Researcher: How does a nanobody hold a site where leucines and aromatic rings lie among charged side chains and exposed backbone? It has to cover the greasy parts without stranding polar groups. Our target is RelE, a bacterial addiction module toxin.

The target sequence: MTREFIRTNEFEKRCKSLGLSEDNIRELESFLCLYPEAGDLIQGTGGLRKLRWSLPDTGKSGGIRVVYVDFAFYEKIYFISAYSKSEKVNLSKEACNQIKKYIKLLNDEIRKK

The starting nanobody: DVQLVESGGGLVQAGGSLRLSCAASGFTFSDYAMYWGRQAPGKGREWVSGITPDGSRTAYASSVKGRFTISRDNAKNTLYLQMNNLKPEDTALYYCVKPGFDFDSSGPQKYQGSYWGQGTQVTVSS

Here is the predicted structure of the unmutated complex.
Amino acid sequence: MTREFIRTNEFEKRCKSLGLSEDNIRELESFLCLYPEAGDLIQGTGGLRKLRWSLPDTGKSGGIRVVYVDFAFYEKIYFISAYSKSEKVNLSKEACNQIKKYIKLLNDEIRKK
Amino acid sequence: DVQLVESGGGLVQAGGSLRLSCAASGFTFSDYAMYWGRQAPGKGREWVSGITPDGSRTAYASSVKGRFTISRDNAKNTLYLQMNNLKPEDTALYYCVKPGFDFDSSGPQKYQGSYWGQGTQVTVSS
């Protein structure tokens, strides 16, 4: 099983803000190569998954959440965002619909290539 | 104490093959996913391949897919990497890695720090 990982600009900004090292992110990628379905599907988003991830001494208590999409047929995972457990993120129905459109656009771009 | 001892490296011509081994001790080997990593001169560490605790799933970096095969023998506490059709760009110090992450979809997971062996040198001449 192989996955190519695409780190969006938002994901990179969030990782820097959360104090995540390149080694932390590479271990996450290694895990998702083995278990791409580990994150819970977020209803109404057309494929967004949320993975719970705990790291000691990252400057954030209670762990982090990683948001990604697995385009399994194309063997690609897009990291969309990350946030600490203490950052309460509620997705409105409108936000979920916007994310669903974004995921469809990503899928269409991957398919053309 | 966790100990990971790699062996099987050496000098080989391009197109050749090597089989790396990693003897593991100090933990319950069969409970953990395991990885191979490598570091080429002047470059950062690169993940190469991974395998689940029971060996049911394997994963590879795109640069080695189709040429490298990861396996494990849980009865012998040994991790393997079969490397075929070696290229000069495969030249690196190869490490056996016990992952630091403990992922569980049911609740918070604790990072315990990854463990890297001493490495075994693989040199591929053109």

Modeller: All the structures and outcomes here are model predictions, untested by experiment. Numbering runs sequentially along each chain, without an antibody scheme. Replaced residues are always the binder's, and the partners they touch are the target's. Each design is built on and compared with the incumbent, the best so far.

Researcher: Take G50L/R57I/Q109S first. In CDR2, Gly50 grazes the target's Leu34, while Arg57 lies against Leu34, hydrogen-bonds to its backbone and forms a salt bridge with Glu37. In CDR3, Gln109 makes a backbone hydrogen bond to Ser54.

Modeller: This design is far inferior by the score, and no reliable pose emerges. Isoleucine cannot reproduce arginine's polar bonds, and leucine may crowd the space glycine leaves, though neither effect is isolated.

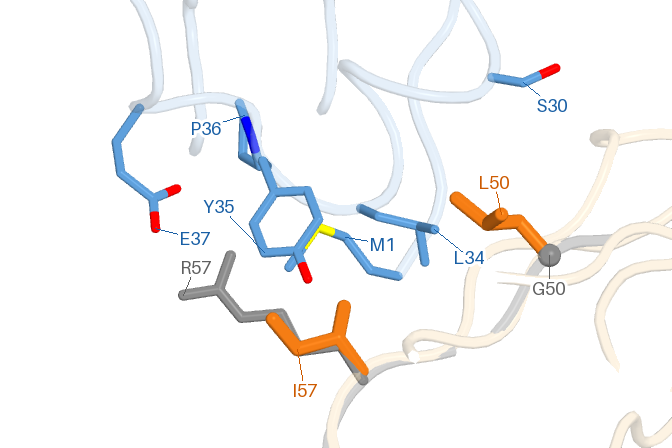
R57I and G50L near the target's Leu34 and Glu37, overlaid on the earlier pose, with old side chains gray, new ones orange and target residues blue. The close-ups each come from a single predicted structure, whose polar contacts are dashed; the discussion ignores those that don't recur across predictions.

Researcher: What about R57A/S105T/Y111M? Besides Arg57, that changes CDR3's Ser105, which brushes Ala38 and Arg52, and Tyr111, which pairs backbones with Ser54 and rests on Leu55 and Pro56.

Modeller: The set is predicted to be strongly deleterious. With no dependable placement, I can only infer that removing both the arginine's charge and the tyrosine's ring takes away too much.

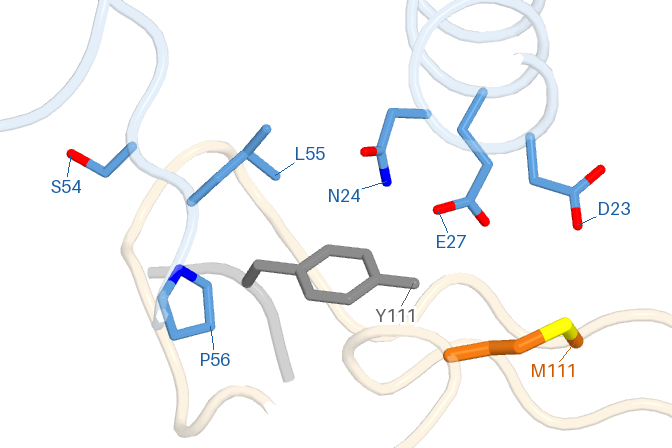
Y111M overlaid on the earlier pose, with the target's Ser54, Leu55 and Pro56.

Researcher: And T58M/S105W/Q109D? Thr58 in CDR2 bonds backbone to backbone with the target's Met1, Ser105 has its faint contacts, and Gln109 its bond to Ser54.

Modeller: By the score it is much inferior, and the complex is left undefined. Tryptophan may be too bulky for a serine's place, or the new negative charge may be unwelcome.

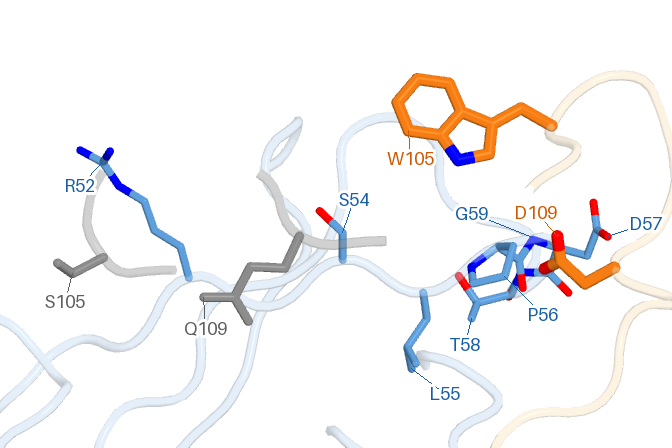
S105W and Q109D overlaid on the earlier pose, near the target's Arg52 and Ser54.

Researcher: T58M/F103Y/K110P pairs the same replacement at Thr58 with changes in CDR3. Phe103 sits against the target's Leu28, Phe31, Leu51 and Trp53, whereas Lys110 hardly reaches Ser54.

Modeller: This one is superior by the score and becomes the incumbent, with all three replacements carried forward. The pose shifts. Met58 keeps the backbone bond and Tyr103 has no steady contact, but Pro110 now covers Phe31, Leu51 and Trp53 and pairs backbones with Ser54. The binder's Phe101 leaves Glu27 and Trp53 for Phe31. Proline plausibly offers a nonpolar ring while stiffening the loop, although the gain belongs to the whole set.

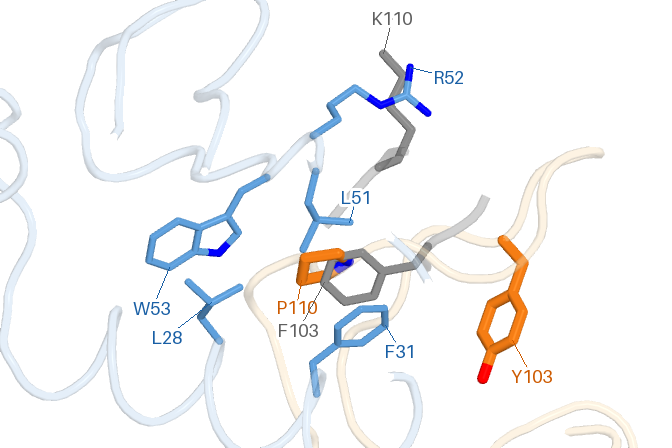
K110P and F103Y by the target's Phe31, Leu51 and Trp53, with the old binder laid onto the new pose.

Researcher: From there, consider R57Y/A59I/F101K. Arg57 retains its bonds and now also touches Met1. Ala59 in CDR2 meets Cys33 and Leu34, and Phe101 leans on the target's Phe31 and Tyr35.

Modeller: The predicted effect is severely deleterious, with no trustworthy pose. Lysine would put a charge against aromatic rings while the Glu37 salt bridge disappears, and either could be costly.

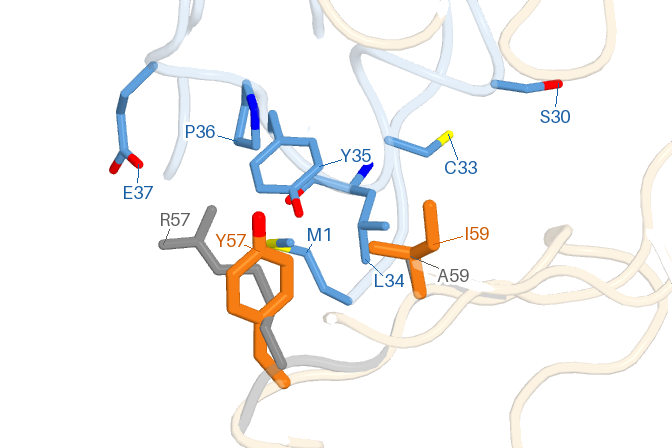
R57Y and A59I overlaid on the earlier pose, near the target's Cys33, Leu34 and Glu37.

Researcher: How does Q109R/P110L/Q112L fare? Gln109 now only skims Phe31, Ala38, Leu51 and Arg52. Pro110 occupies the hydrophobic patch, and Gln112, further along CDR3, touches Pro56.

Modeller: It falls far below the incumbent by the score and has no convincing docked position. Leucine lacks proline's backbone restraint, and a new arginine near the target's Arg52 might be repelled.

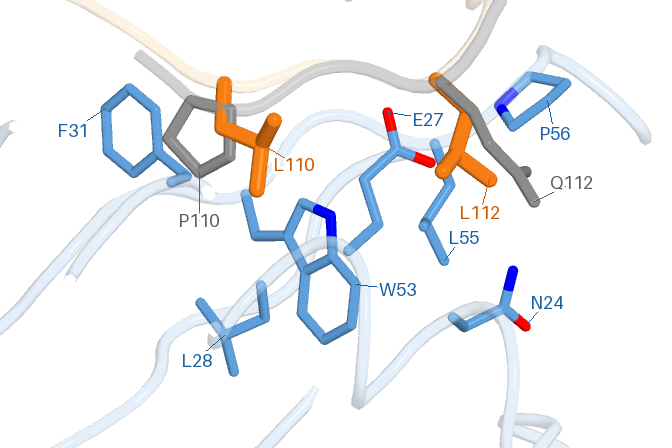
P110L and Q112L with the target's Phe31, Trp53 and Pro56.

Researcher: Next is T52I/F101G/P110Y. Thr52 in CDR2 contacts the target's Leu34 and Tyr35, and both Phe101 and Pro110 touch Phe31.

Modeller: Together they are predicted to be highly deleterious, leaving the binding mode uncertain. Glycine removes a ring and tyrosine replaces the rigid proline, so the covering of Phe31 may unravel. That says little about Ile52 alone.

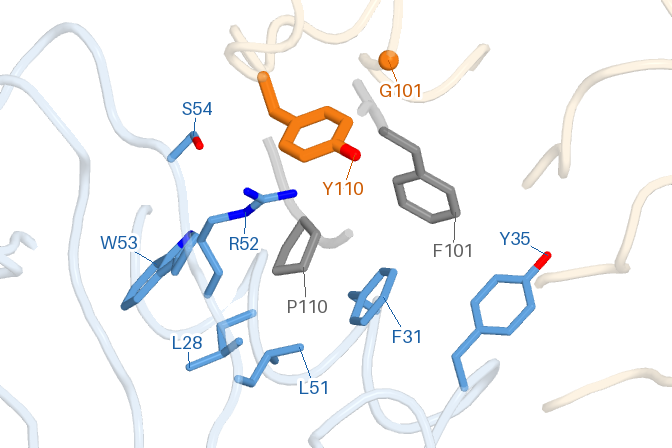
P110Y and F101G overlaid on the earlier pose, by the target's Phe31, Tyr35 and Trp53.

Researcher: What of F101L/P108M/Y111E, all in CDR3? Phe101 and Pro108 both rest on the target's Phe31 and Tyr35, and Tyr111 lies against Ser54.

Modeller: The design is inferior by a wide margin in the score, and no pose is credible. Staying nonpolar at 101 and 108 may not preserve the fit, but the new glutamate could equally be responsible.

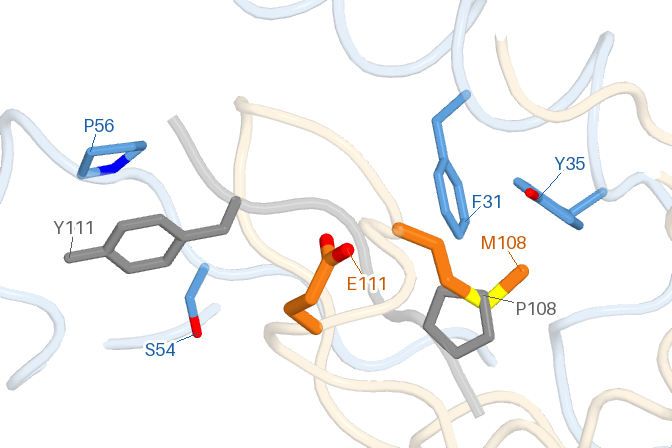
P108M and Y111E with the target's Phe31, Tyr35 and Ser54.

Researcher: Suppose we take T52S/R57H/F101T, shortening the side chains that meet the target's Leu34, Glu37, Phe31 and Tyr35.

Modeller: A large deleterious effect is predicted, without a settled complex. Serine and threonine offer less nonpolar surface than the residues they replace, and histidine is unlikely to sustain arginine's salt bridge.

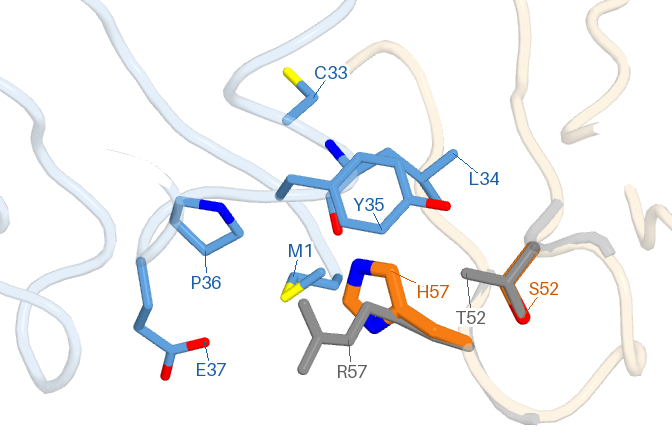
R57H and T52S overlaid on the earlier pose, beside the target's Leu34, Tyr35 and Glu37.

Researcher: And M58W/F101E/P110W? Met58 bonds to Met1 through its backbone, while Phe101 and Pro110 share Phe31.

Modeller: The score puts it far behind, and its placement is unreliable. Glutamate would be expensive to bury against aromatic rings, and tryptophan may not fit where proline does.

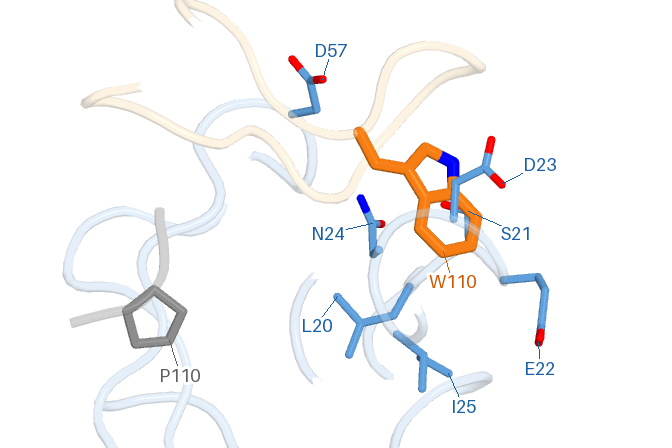
P110W overlaid on the earlier pose, with the target's Leu20, Asp23 and Asn24.

Researcher: G50P/T52Q/Y111E changes the glycine just touching Leu34, the threonine on the target's Leu34 and Tyr35, and the tyrosine on Ser54.

Modeller: This combination is predicted to be very deleterious, and yields no clear pose. Proline could distort the strand entering CDR2. Y111E also recurs from another poor design, though never on its own.

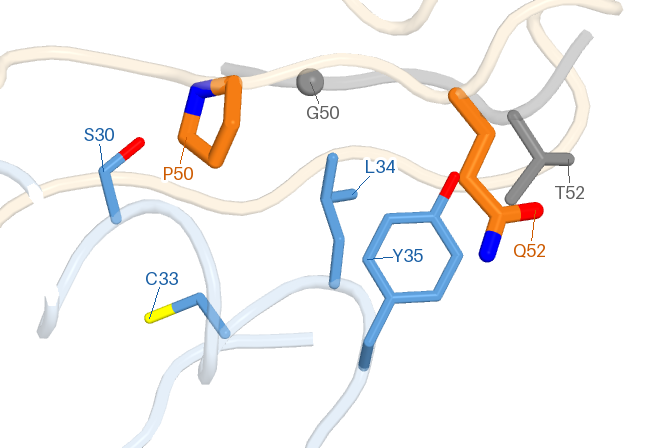
T52Q and G50P near the target's Cys33, Leu34 and Tyr35.

Researcher: Then R57Y/P110M/Y111Q? The old residues hold Leu34 and Glu37, the patch around Trp53, and Ser54, respectively.

Modeller: It is greatly inferior by the score. No arrangement is predicted with confidence, perhaps because the CDR2 and CDR3 footholds are disturbed together.

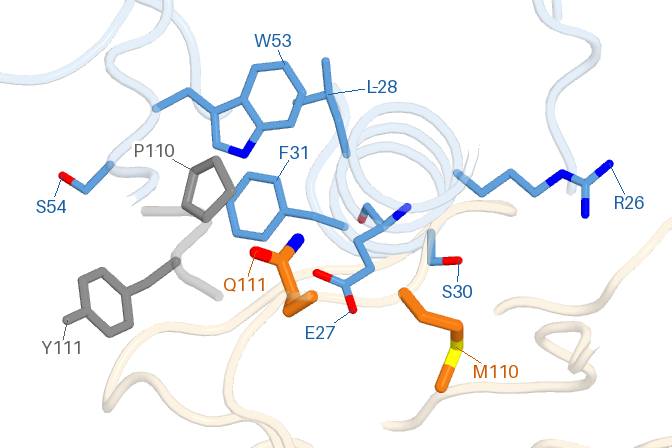
P110M and Y111Q overlaid on the earlier pose, near the target's Phe31, Trp53 and Ser54.

Researcher: Consider T52S/P110L/Q112F. Thr52 touches the target's Leu34 and Tyr35, Pro110 its Phe31, Leu51 and Trp53, and Gln112 its Pro56.

Modeller: Those replacements are predicted to be heavily deleterious, with the docking unresolved. Extra hydrophobic bulk in CDR3 may be no substitute for proline's shape, and serine also gives up a methyl group in CDR2.

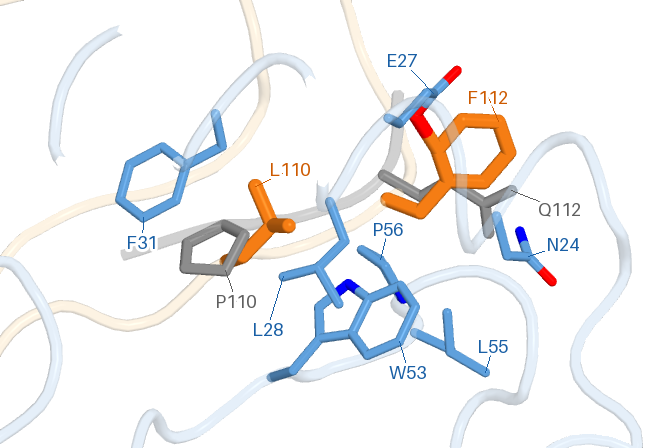
P110L and Q112F beside the target's Phe31, Trp53 and Pro56.

Researcher: How about A59V/P108T/Y111L? Ala59 sits against Cys33 and Leu34, Pro108 against the target's Phe31 and Tyr35, and Tyr111 against Ser54.

Modeller: The incumbent is far superior by the score, and the variant finds no firm pose. Valine, like isoleucine earlier, may crowd position 59, while threonine could loosen the loop.

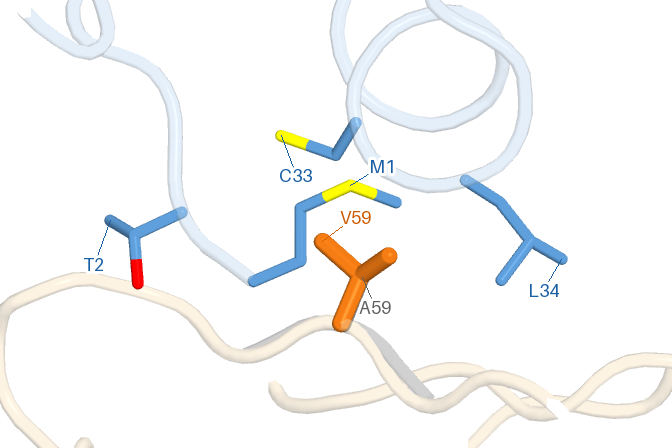
A59V overlaid on the earlier pose, by the target's Met1, Cys33 and Leu34.

Researcher: Take T52I/P99M/Q109Y. Thr52 lies on the target's Leu34 and Tyr35, Pro99 in CDR3 has no lasting contact, and Gln109 only skirts the area around Arg52.

Modeller: The set is predicted to be beneficial, so all three pass into a new incumbent. Ile52 keeps threonine's partners, Met99 reaches Phe31 and Leu34, and Tyr109 lies on Arg52 and Ser54. The binder's Gln112 and Ser114 gain backbone bonds to Ser54 and Glu27 respectively, though its Tyr35 loses bonds to the backbone of Ser30 and Phe31. Filling underused positions probably helps, with methionine covering nonpolar surface and tyrosine offering a flat face to arginine. T52I also appears in a much poorer design, so its own contribution is unclear.

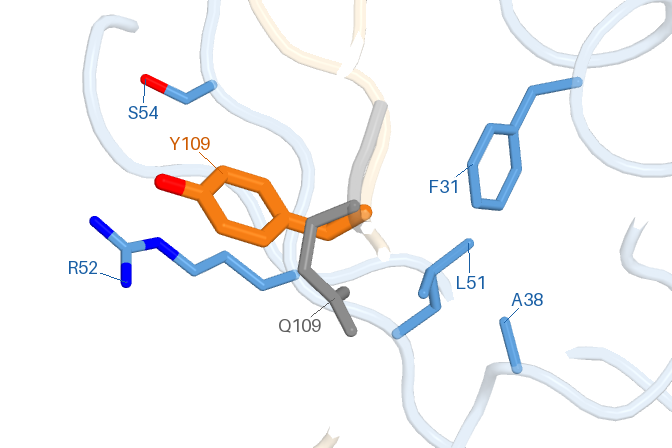
Q109Y with the target's Phe31, Arg52 and Ser54.

Researcher: What follows from Y35N/I52M/Y109L? The binder's Tyr35, in CDR1, rests on Ser30. Ile52 contacts the target's Leu34 and Tyr35, and Tyr109 covers Arg52 and Ser54.

Modeller: The result is sharply inferior by the score, with no secure pose. Losing the aromatic rings may leave gaps, and methionine is floppier than isoleucine.

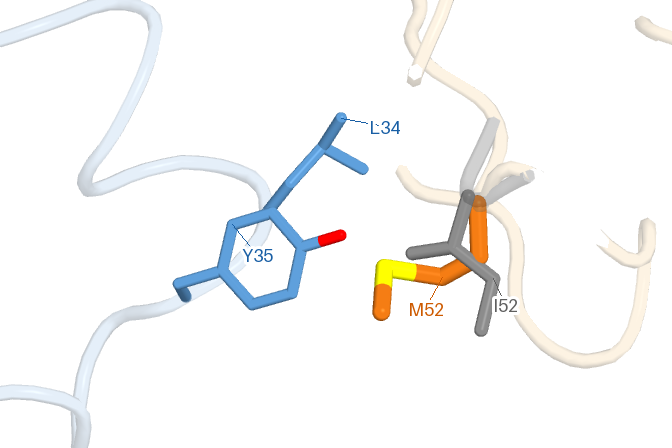
I52M overlaid on the earlier pose, against the target's Leu34 and Tyr35.

Researcher: And I52Q/Y103T/S114T? Alongside Ile52, this alters Tyr103, which grazes the target's Tyr35, and Ser114 in CDR3, which bonds to Glu27 through both backbone and side chain.

Modeller: It is predicted to be strongly deleterious. Gln52 keeps its partners and even adds a hydrogen bond to Leu34's backbone, and Thr103 remains marginal. However, Thr114 retains only the side-chain bond, and the binder's Met99, Pro108 and Pro110 lose the target's Leu34, Tyr35 and Phe31 respectively. The added bond, and some new packing by the binder's Arg57 and Lys65, apparently cannot repay those losses.

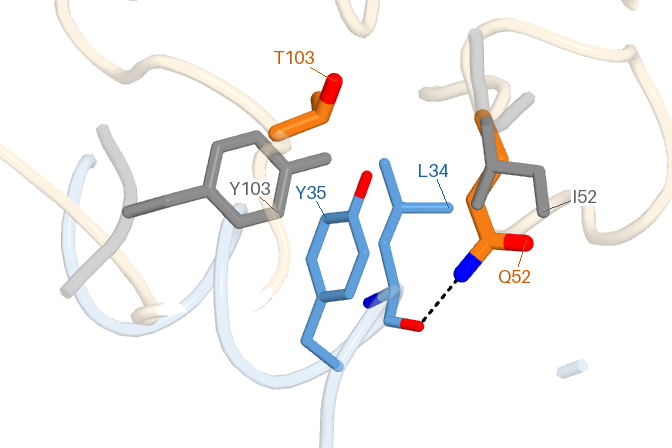
I52Q and Y103T with the target's Leu34 and Tyr35.

Researcher: I52T/P110K/Y111L restores the starting residues at 52 and 110. Ile52 touches the target's Leu34 and Tyr35, Pro110 holds the hydrophobic patch and Ser54, and Tyr111 spans Ser54 and Pro56.

Modeller: By the score this is inferior. Thr52 keeps only Leu34, and Lys110 lies on Arg52. Leu111 takes over Leu28, Phe31 and Trp53, pairing backbones with Arg52 and Ser54. So another residue can cover the patch, but the binder's Asp104 loses its salt bridge to Arg52 and Gln112 loses Ser54 and Pro56, which may explain the decline.

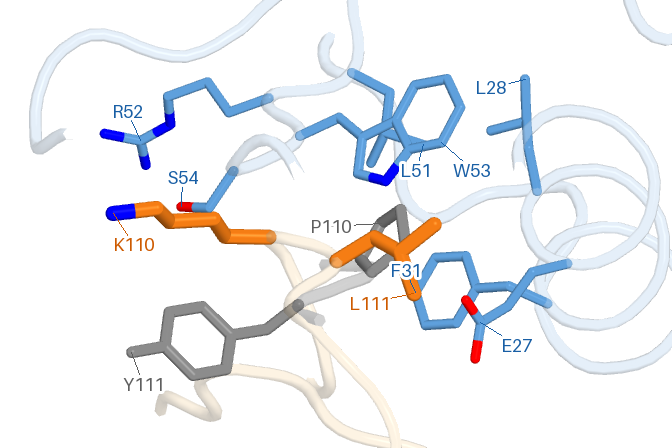
Y111L and P110K by the target's Phe31, Arg52, Trp53 and Ser54.

Researcher: What about P108G/P110L/Y111A? The prolines both touch Phe31, with Pro108 also on the target's Tyr35 and Pro110 on Leu51, Trp53 and Ser54. Tyr111 meets Ser54 and Pro56.

Modeller: The change is predicted to be deleterious. Gly108 scarcely touches Arg52, Leu110 rests only on Ser54, and Ala111 pairs with Ser54's backbone. The binder's Tyr109 moves from Arg52 to Phe31 and its Ser106 gains a bond to Arg52, but the Asp104 salt bridge and Gln112's backbone bond disappear. Without the prolines, the loop seems to slip out of register.

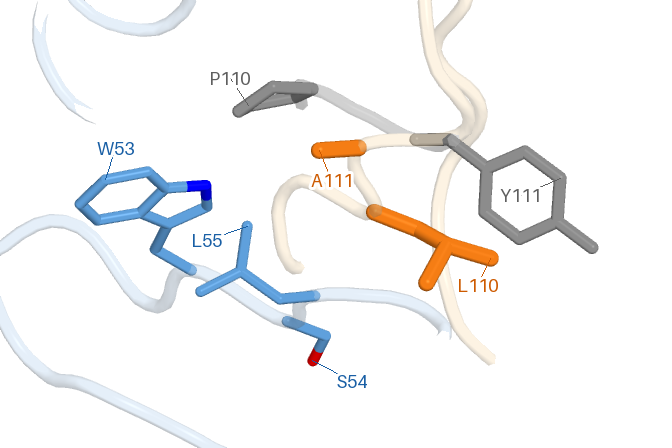
P110L and Y111A near the target's Trp53, Ser54 and Leu55, with the old binder laid onto the new pose.

Researcher: Which design is best overall?

Modeller: The one carrying T52I/T58M/P99M/F103Y/Q109Y/K110P. It is far superior to the start by the score, although its predicted interface is only moderately confident.

Its sequence: DVQLVESGGGLVQAGGSLRLSCAASGFTFSDYAMYWGRQAPGKGREWVSGIIPDGSRMAYASSVKGRFTISRDNAKNTLYLQMNNLKPEDTALYYCVKMGFDYDSSGPYPYQGSYWGQGTQVTVSS

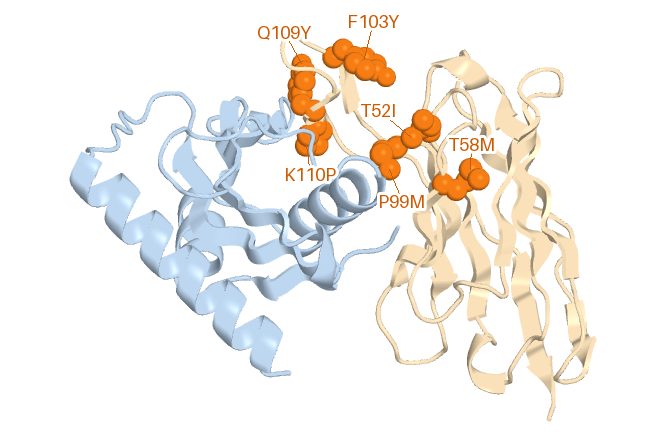
The whole final complex, with the target pale blue, the binder pale orange and side chains that differ from the start as orange spheres.

Researcher: So what does this target want from a binder?

Modeller: The predictions favor close nonpolar coverage of the target's Phe31, Leu34, Tyr35, Leu51 and Trp53. The binder supplies it with branched Ile52, flexible Met99, aromatic Phe101 and the compact rings of Pro108 and Pro110.

Around that core, they favor well-placed polar partners. The binder's Pro110 and Gln112 pair backbones with the target's Ser54, Met58 and Tyr60 use their backbones to bond to Met1 and Thr2, and Arg57 bonds to Leu34's backbone. The target's Arg52 takes an acid and an aromatic ring, Asp104 and Tyr109, while its Glu27 and Asp40 take hydrogen-bond donors: Ser114 and Trp116 for the former, Ser106 for the latter.

They disfavor designs that put a charge at binder position 101, enlarge 50 or 59, remove Arg57 or Tyr111, or give up the prolines at 108 and 110. Because every replacement comes in a group, these are patterns across designs, and no single position's effect is established.